The target was D-aminoacyl-tRNA deacylase.

Target sequence: MKLVVQRVTDASVTVDGAVAGRIGPGIMALVGVTHEDTEEDAAYLADKIVNLRIFDDESGKMNLSLLDTGGEILSVSQFTLYGETKKGRRPNFMNAAKPDQALLLYEKWNELLREKGVKVETGIFGAMMDVQLTNSGPVTLIMDSKQ

Starting minibinder: GIRITLTNSGDRLTLRIDLAPLDDDGELTKEIIADFMFIFQEIFPDGTLYREDNFLTLEFSPDADDS

Co-folded model of the target and the binder:
């Protein structure tokens, strides 16, 4: 299970011209699921992301977590995070989970975050989504449950 | 902060980074651009990455690869 994590002052996702989810200060996460992923992968990343010290304290040092700041998550499914190519042609997505499997584990990941006390906003799985955000810093990270 | 727009339509992704608030000729601006290029090229190695005016754009589309 792989995440692209961006620290934001604000983020929103729009579907068909309407806002489907919006957050203030927190994290915008792109979420990719492989066919080998389990609830253990989701639990690992959910615990790691809410405790990751990427928010500034009073001294301006990144010593605070999402939980410390009471920040929110905009969670956006992105299966292309598992794109692979060998010859520069069409990306190979054979490691990506099937849509039904991906949806179940993506929803479990969102549920685990909410159980930790985080407000989680989402788009619409499988829809065309426009995401707008203000990266704070910038701070952008790749997180992978297999590494 | 840096404004980012991302359009996701299944197997197509367009990422646009607005560089306008940054110092155009500064070493910090060059480092920020290099960091974004490094991160997003790691995720999308076959994506088309280009700069147009004050926008850094990464496009990932099967139509570009599927002729």
């Amino acid at each position: 299970m792989k995440l692209v994590v961006q620290r934001v002052t604000d983020a929103s996702v729009t579907v068909d011209g309407a806002v489907a989810g919006r957050i203030g200060p927190g994290i915008m996460a792109l979420v990719g699921v492989t066919h080998e992923d389990t609830e253990e992968d989701a639990a690992y990343l959910a615990d790691k992301i809410v405790n990751l010290r990427i928010f500034d304290d009073e001294s301006g040092k990144m010593n605070l977590s999402l939980l410390d700041t009471g920040g929110e998550i905009l969670s956006v499914s992105q299966f292309t995070l598992y794109g692979e190519t060998k010859k520069g042609r069409r990306p190979n997505f054979m490691n990506a989970a099937k849509p039904d499997q991906a949806l179940l584990l993506y929803e479990k990941w969102n549920e685990l975050l909410r159980e930790k006390g985080v407000k989680v906003e989402t788009g619409i799985f499988g829809a065309m989504m426009d995401v707008q955000l203000t990266n704070s810093g910038p701070v952008t990270l790749i997180m992978d449950s297999k590494q | 902060g840096i404004r980012i727009t991302l359009t996701n339509s299944g197997d197509r992704l367009t990422l646009r980074i607005d560089l306008a608030p940054l110092d155009d000729d500064g070493e910090l601006t060059k480092e920020i651009i290099a960091d974004f290029m490094f991160i997003f090229q790691e995720i999308f190695p076959d994506g088309t990455l280009y700069r147009e005016d004050n926008f850094l754009t990464l496009e990932f589309s099967p139509d570009a690869d599927d002729s």

Every structure and binding effect described here was computed, and none was measured.

The first candidate was D46A+F60L+S61P. In the binder, loop residue Asp46 hydrogen-bonded to target Thr85, strand residue Phe60 rested against target Thr80, and Ser61 had no steady partner. The combination was predicted to be very harmful. No reliable binding arrangement emerged, so contacts could not show which mutation was responsible.

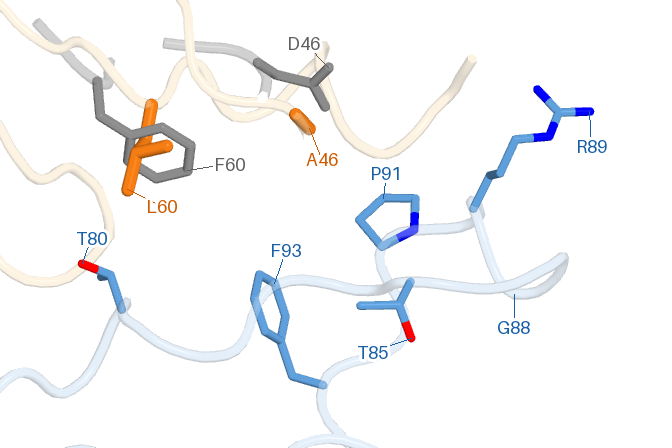
D46A and F60L near target Thr80, Thr85 and Pro91, with old side chains in gray, new ones in orange and target residues in blue. These views use one predicted model apiece and draw its polar contacts as dashes; the text follows the consensus of the predictions, so the two can differ.

In D11E+I39S+D65N, the binder's helix residue Ile39 had lain against target Thr140 and Ile142, while its loop residues Asp11 and Asp65 made little or no contact. The prediction was harmful. Glu11 only grazed target Thr80, Ser39 and Asn65 found no partner, and the binder's first strand lost some packing. Small, polar serine probably could not replace isoleucine's hydrophobic contact.

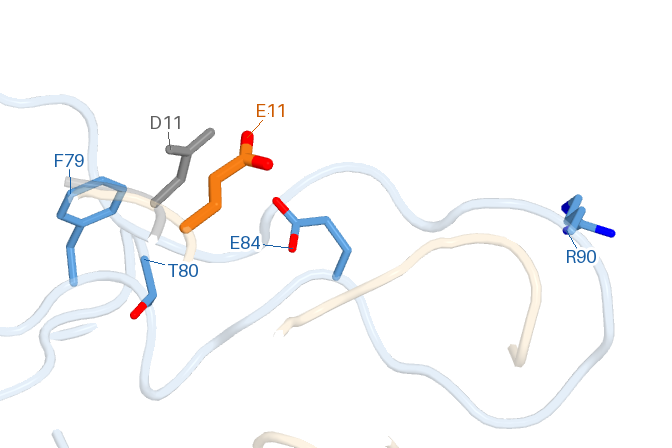
D11E beside target Phe79, Thr80, Glu84 and Arg90.

F36K replaced a binder helix residue that covered target Pro138. This mutation was predicted to be harmful, and the binder could not be placed with confidence. Aromatic faces pack well against proline rings, so a flexible, charged lysine was probably a poor substitute.

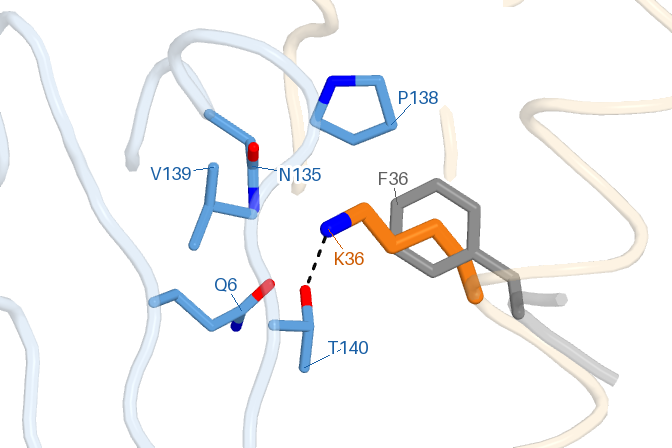
F36K with target Gln6, Pro138 and Thr140.

Next came R3Y+I32M+I39K. On the binder's first strand, Arg3 formed a salt bridge with target Asp10 and contacted target Leu133 and Thr134. On its helix, Ile32 met target Pro138, and Ile39 met target Thr140 and Ile142. The computed effect was very harmful, with no dependable pose. Losing the salt bridge and putting charge on a hydrophobic patch were both plausible causes.

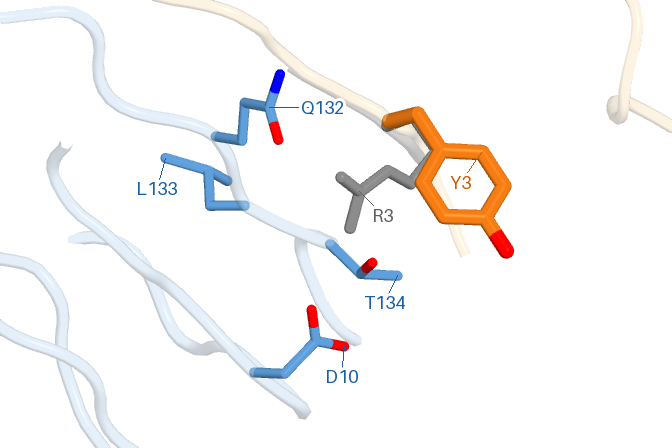
R3Y near target Asp10, Leu133 and Thr134.

I2G altered the start of the binder's first strand, where Ile2 paired its backbone with target Asn135 and leaned on target Pro138. Alone, it was predicted to be very harmful, leaving the binder's position uncertain. Glycine has no side chain to pack and favors strands poorly, so it may have undermined both interactions.

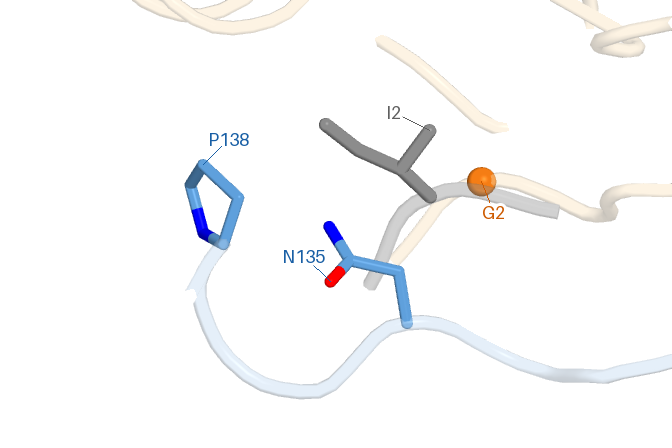
I2G next to target Asn135 and Pro138.

L6I+D66Y was also made on the starting sequence. Binder Leu6 paired its backbone with target Val131 and packed against both that residue and target Leu30, while binder Asp66 formed a salt bridge with target Arg90. The pair was predicted to be helpful and became the working design. Ile6 kept the backbone bond and the Leu30 contact, Tyr66 only brushed target Arg90 and Pro91, and binder Leu13 gained contact with target Gln78. Isoleucine's preference for strands may have contributed, although neither mutation was tested alone.

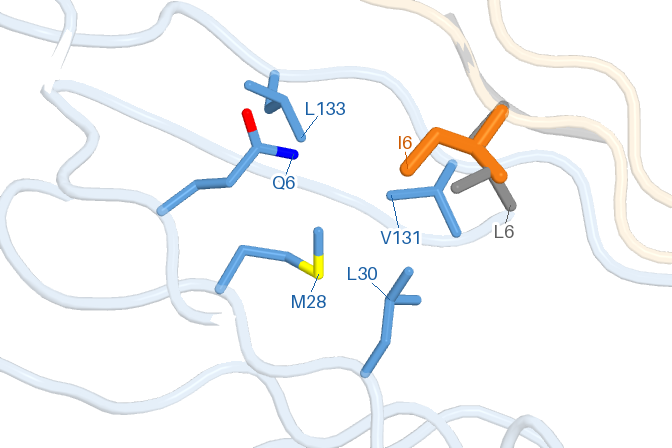
L6I among target Met28, Leu30 and Val131.

L28R changed a binder helix residue with no lasting target contact. It too was predicted to be helpful and was carried forward. Arg28 had no steady partner either, so contacts did not explain the gain.

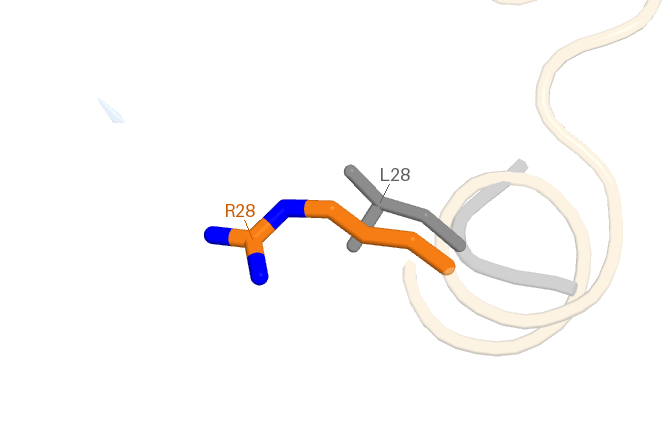
L28R, with no target residue near enough to draw.

I39D put a carboxylate where binder Ile39 lay against target Thr140. The prediction was very harmful. Asp39 hardly reached Thr140, and binder Asn8 and Phe44 lost packing against target Met129 and Thr80, respectively. Together with the serine and lysine candidates, this suggested that position 39 needed a hydrophobic side chain.

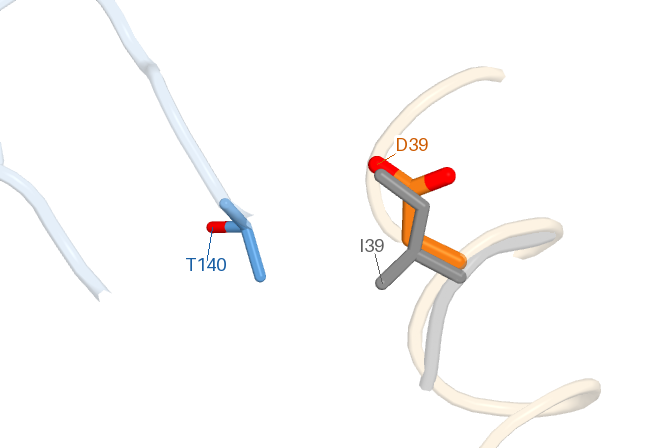
I39D beside target Thr140.

In I2V+F36Y+P62E, binder Ile2 and Phe36 had shared target Pro138, and binder Pro62 had touched target Phe93. These mutations were predicted to be very harmful together. Val2 kept its backbone bond but lost Pro138, Tyr36 retained that proline, and Glu62 met target Pro91 instead of Phe93. Valine may have been too short, though the other mutations could also have mattered.

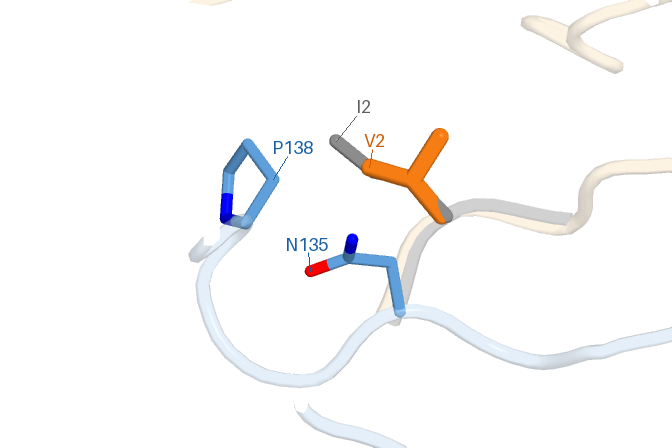
I2V with target Asn135 and Pro138.

E42F replaced a glutamate on the binder helix that only skimmed target Ile142. Its modelled effect was harmful. Phe42 did pack against Ile142, but binder Asn8 lost a hydrogen bond to the backbone of target Ser77 and its packing with target Met129, and binder Phe44 left target Thr80. The local gain apparently came at a greater cost elsewhere.

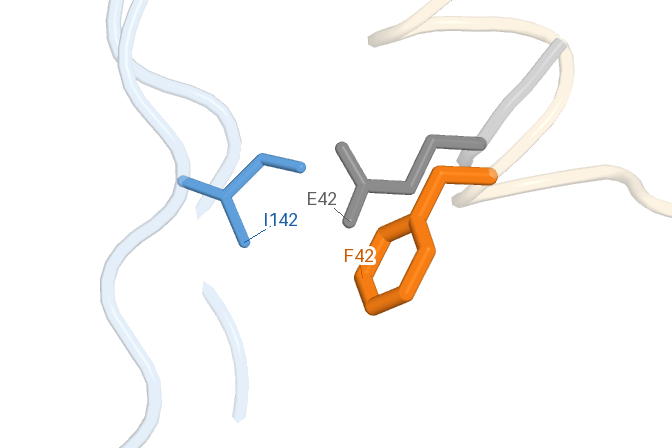
E42F near target Ile142.

I32M exchanged one hydrophobic residue for another where the binder helix met target Pro138. It was predicted to be harmful. Met32 still reached the proline, but binder Phe60 lost target Thr80. The longer, more flexible side chain may have changed how the binder sat.

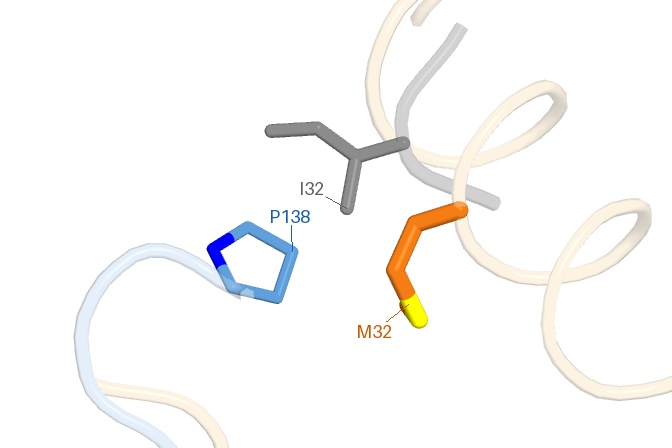
I32M beside target Pro138.

I6L+F44L restored leucine at the binder position facing target Leu30 and replaced binder Phe44, which rested on target Thr80 and Leu81. This candidate came out as harmful in the prediction. Leu6 regained packing with target Val131, but Leu44 scarcely touched Thr80, and binder Asn8 and Phe60 lost packing too. Losing the aromatic ring was a plausible cause, inseparable here from the reversion.

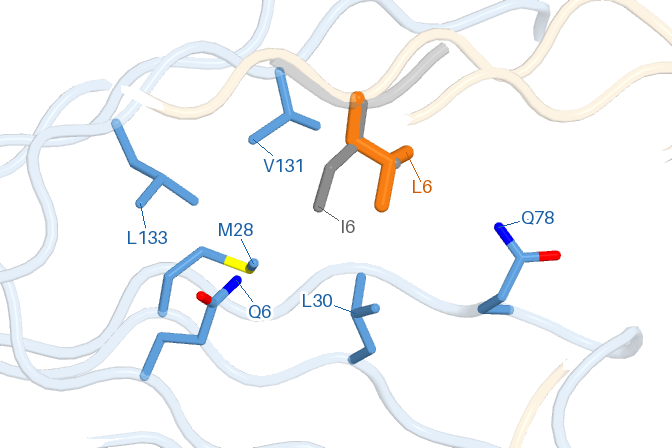
I6L among target Met28, Leu30 and Val131.

S9R+D46A+F60L followed. Binder Ser9 lay against target Met128, binder Asp46 now only grazed target Glu84 and Thr85, and binder Phe60 met target Thr80. Predicted to be helpful, the set entered the working design. Arg9 kept Met128 and added a salt bridge to target Asp130, Ala46 packed against target Thr85 and Pro91, and Leu60 reached target Thr80, Pro91 and Phe93. These gains probably outweighed hydrogen bonds lost by binder Thr7 and Asn8. D46A and F60L had also appeared in the first candidate, so that result may have reflected S61P or the absence of later mutations.

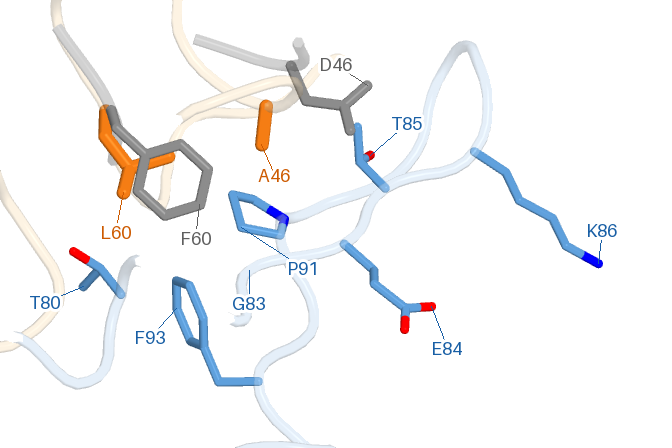
F60L and D46A near target Thr80, Thr85, Pro91 and Phe93.

In I6V+G10E+S61H, binder Ile6 had contacted target Leu30, while binder Gly10 had brushed target Phe79 and Thr80, and binder Ser61 target Pro91. The predicted effect was very harmful. The binder shifted: Val6 packed against target Val131 rather than Leu30, Glu10 and His61 made little or no contact, and Ala46 and Leu60 lost Pro91. Valine's shorter reach or the loss of a flexible loop glycine could have caused the movement.

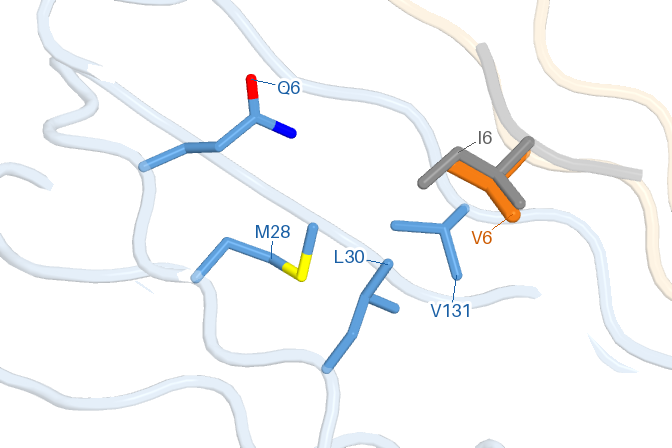
I6V with target Met28, Leu30 and Val131.

I2V+I6K+R9N changed binder strand residues that touched target Pro138, Leu30, and Met128 with Asp130, respectively. This was predicted to be very harmful, and no trustworthy pose remained. Lysine in hydrophobic surroundings was a likely liability, possibly compounded by a shorter residue 2 and the removal of Arg9's charge.

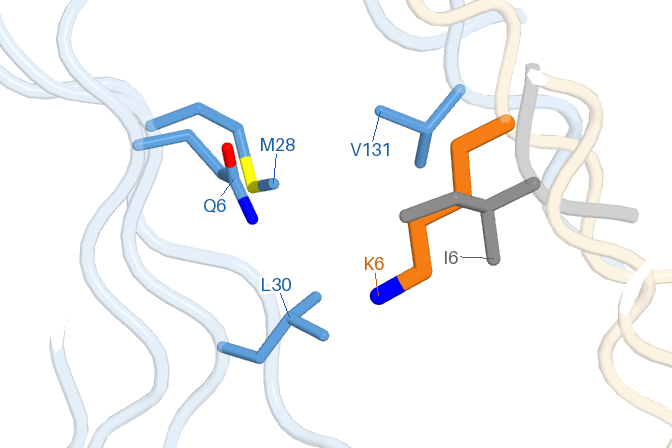
I6K near target Gln6, Met28, Leu30 and Val131.

E27P+E42R+D65R removed acidic residues from the binder. Glu27 had no steady partner, Glu42 skimmed target Ile142, and Asp65 lightly touched target Arg89 and Arg90. The combination was predicted to be helpful and was kept. Arg42 packed against Ile142, while Pro27 and Arg65 made no lasting contact. Arginine's aliphatic stem may have suited this site better than phenylalanine's rigid ring, but no single mutation could be credited.

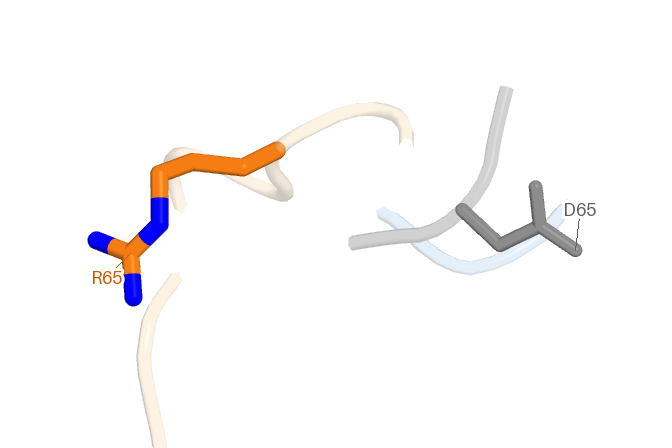
D65R, with the old binder overlaid on the new pose and no target residue close enough to show.

That candidate was the best overall, with a confidently modelled interface and a large predicted improvement over the start. It carried L6I+S9R+E27P+L28R+E42R+D46A+F60L+D65R+D66Y.

Final sequence: GIRITITNRGDRLTLRIDLAPLDDDGPRTKEIIADFMFIFQRIFPAGTLYREDNFLTLELSPDARYS

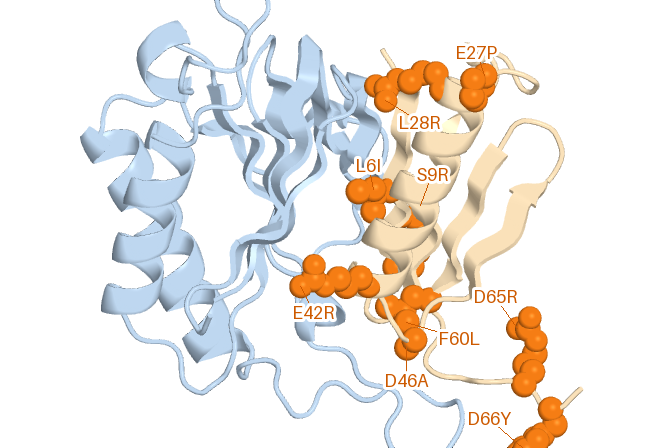
The whole final complex, with the target pale blue, the binder pale orange and side chains that differ from the start as orange spheres.

Overall, the predictions favored a binder whose first strand paired, through the backbone of residues 2, 4, 6 and 8, with target Asn135, Leu133, Val131 and Met129. Isoleucines suited binder positions 2 and 6, Asn8 hydrogen-bonded to target Gln78, and arginines at 3 and 9 matched target Asp10 and Asp130. The binder helix supplied hydrophobic packing, with Ile32 and Phe36 on target Pro138, and Ile39 and Ile43 joining Arg42 around target Ile142. Nonpolar binder residues Phe44, Ala46 and Leu60 together covered target Thr80, Leu81, Pro91 and Phe93. The predictions disfavored shrinking binder residue 2, placing charge at 36 or 39, and using methionine at 32 or phenylalanine at 42. Less certainly, because they appeared only in combinations, they also disfavored valine or lysine at 6 and leucine at 44.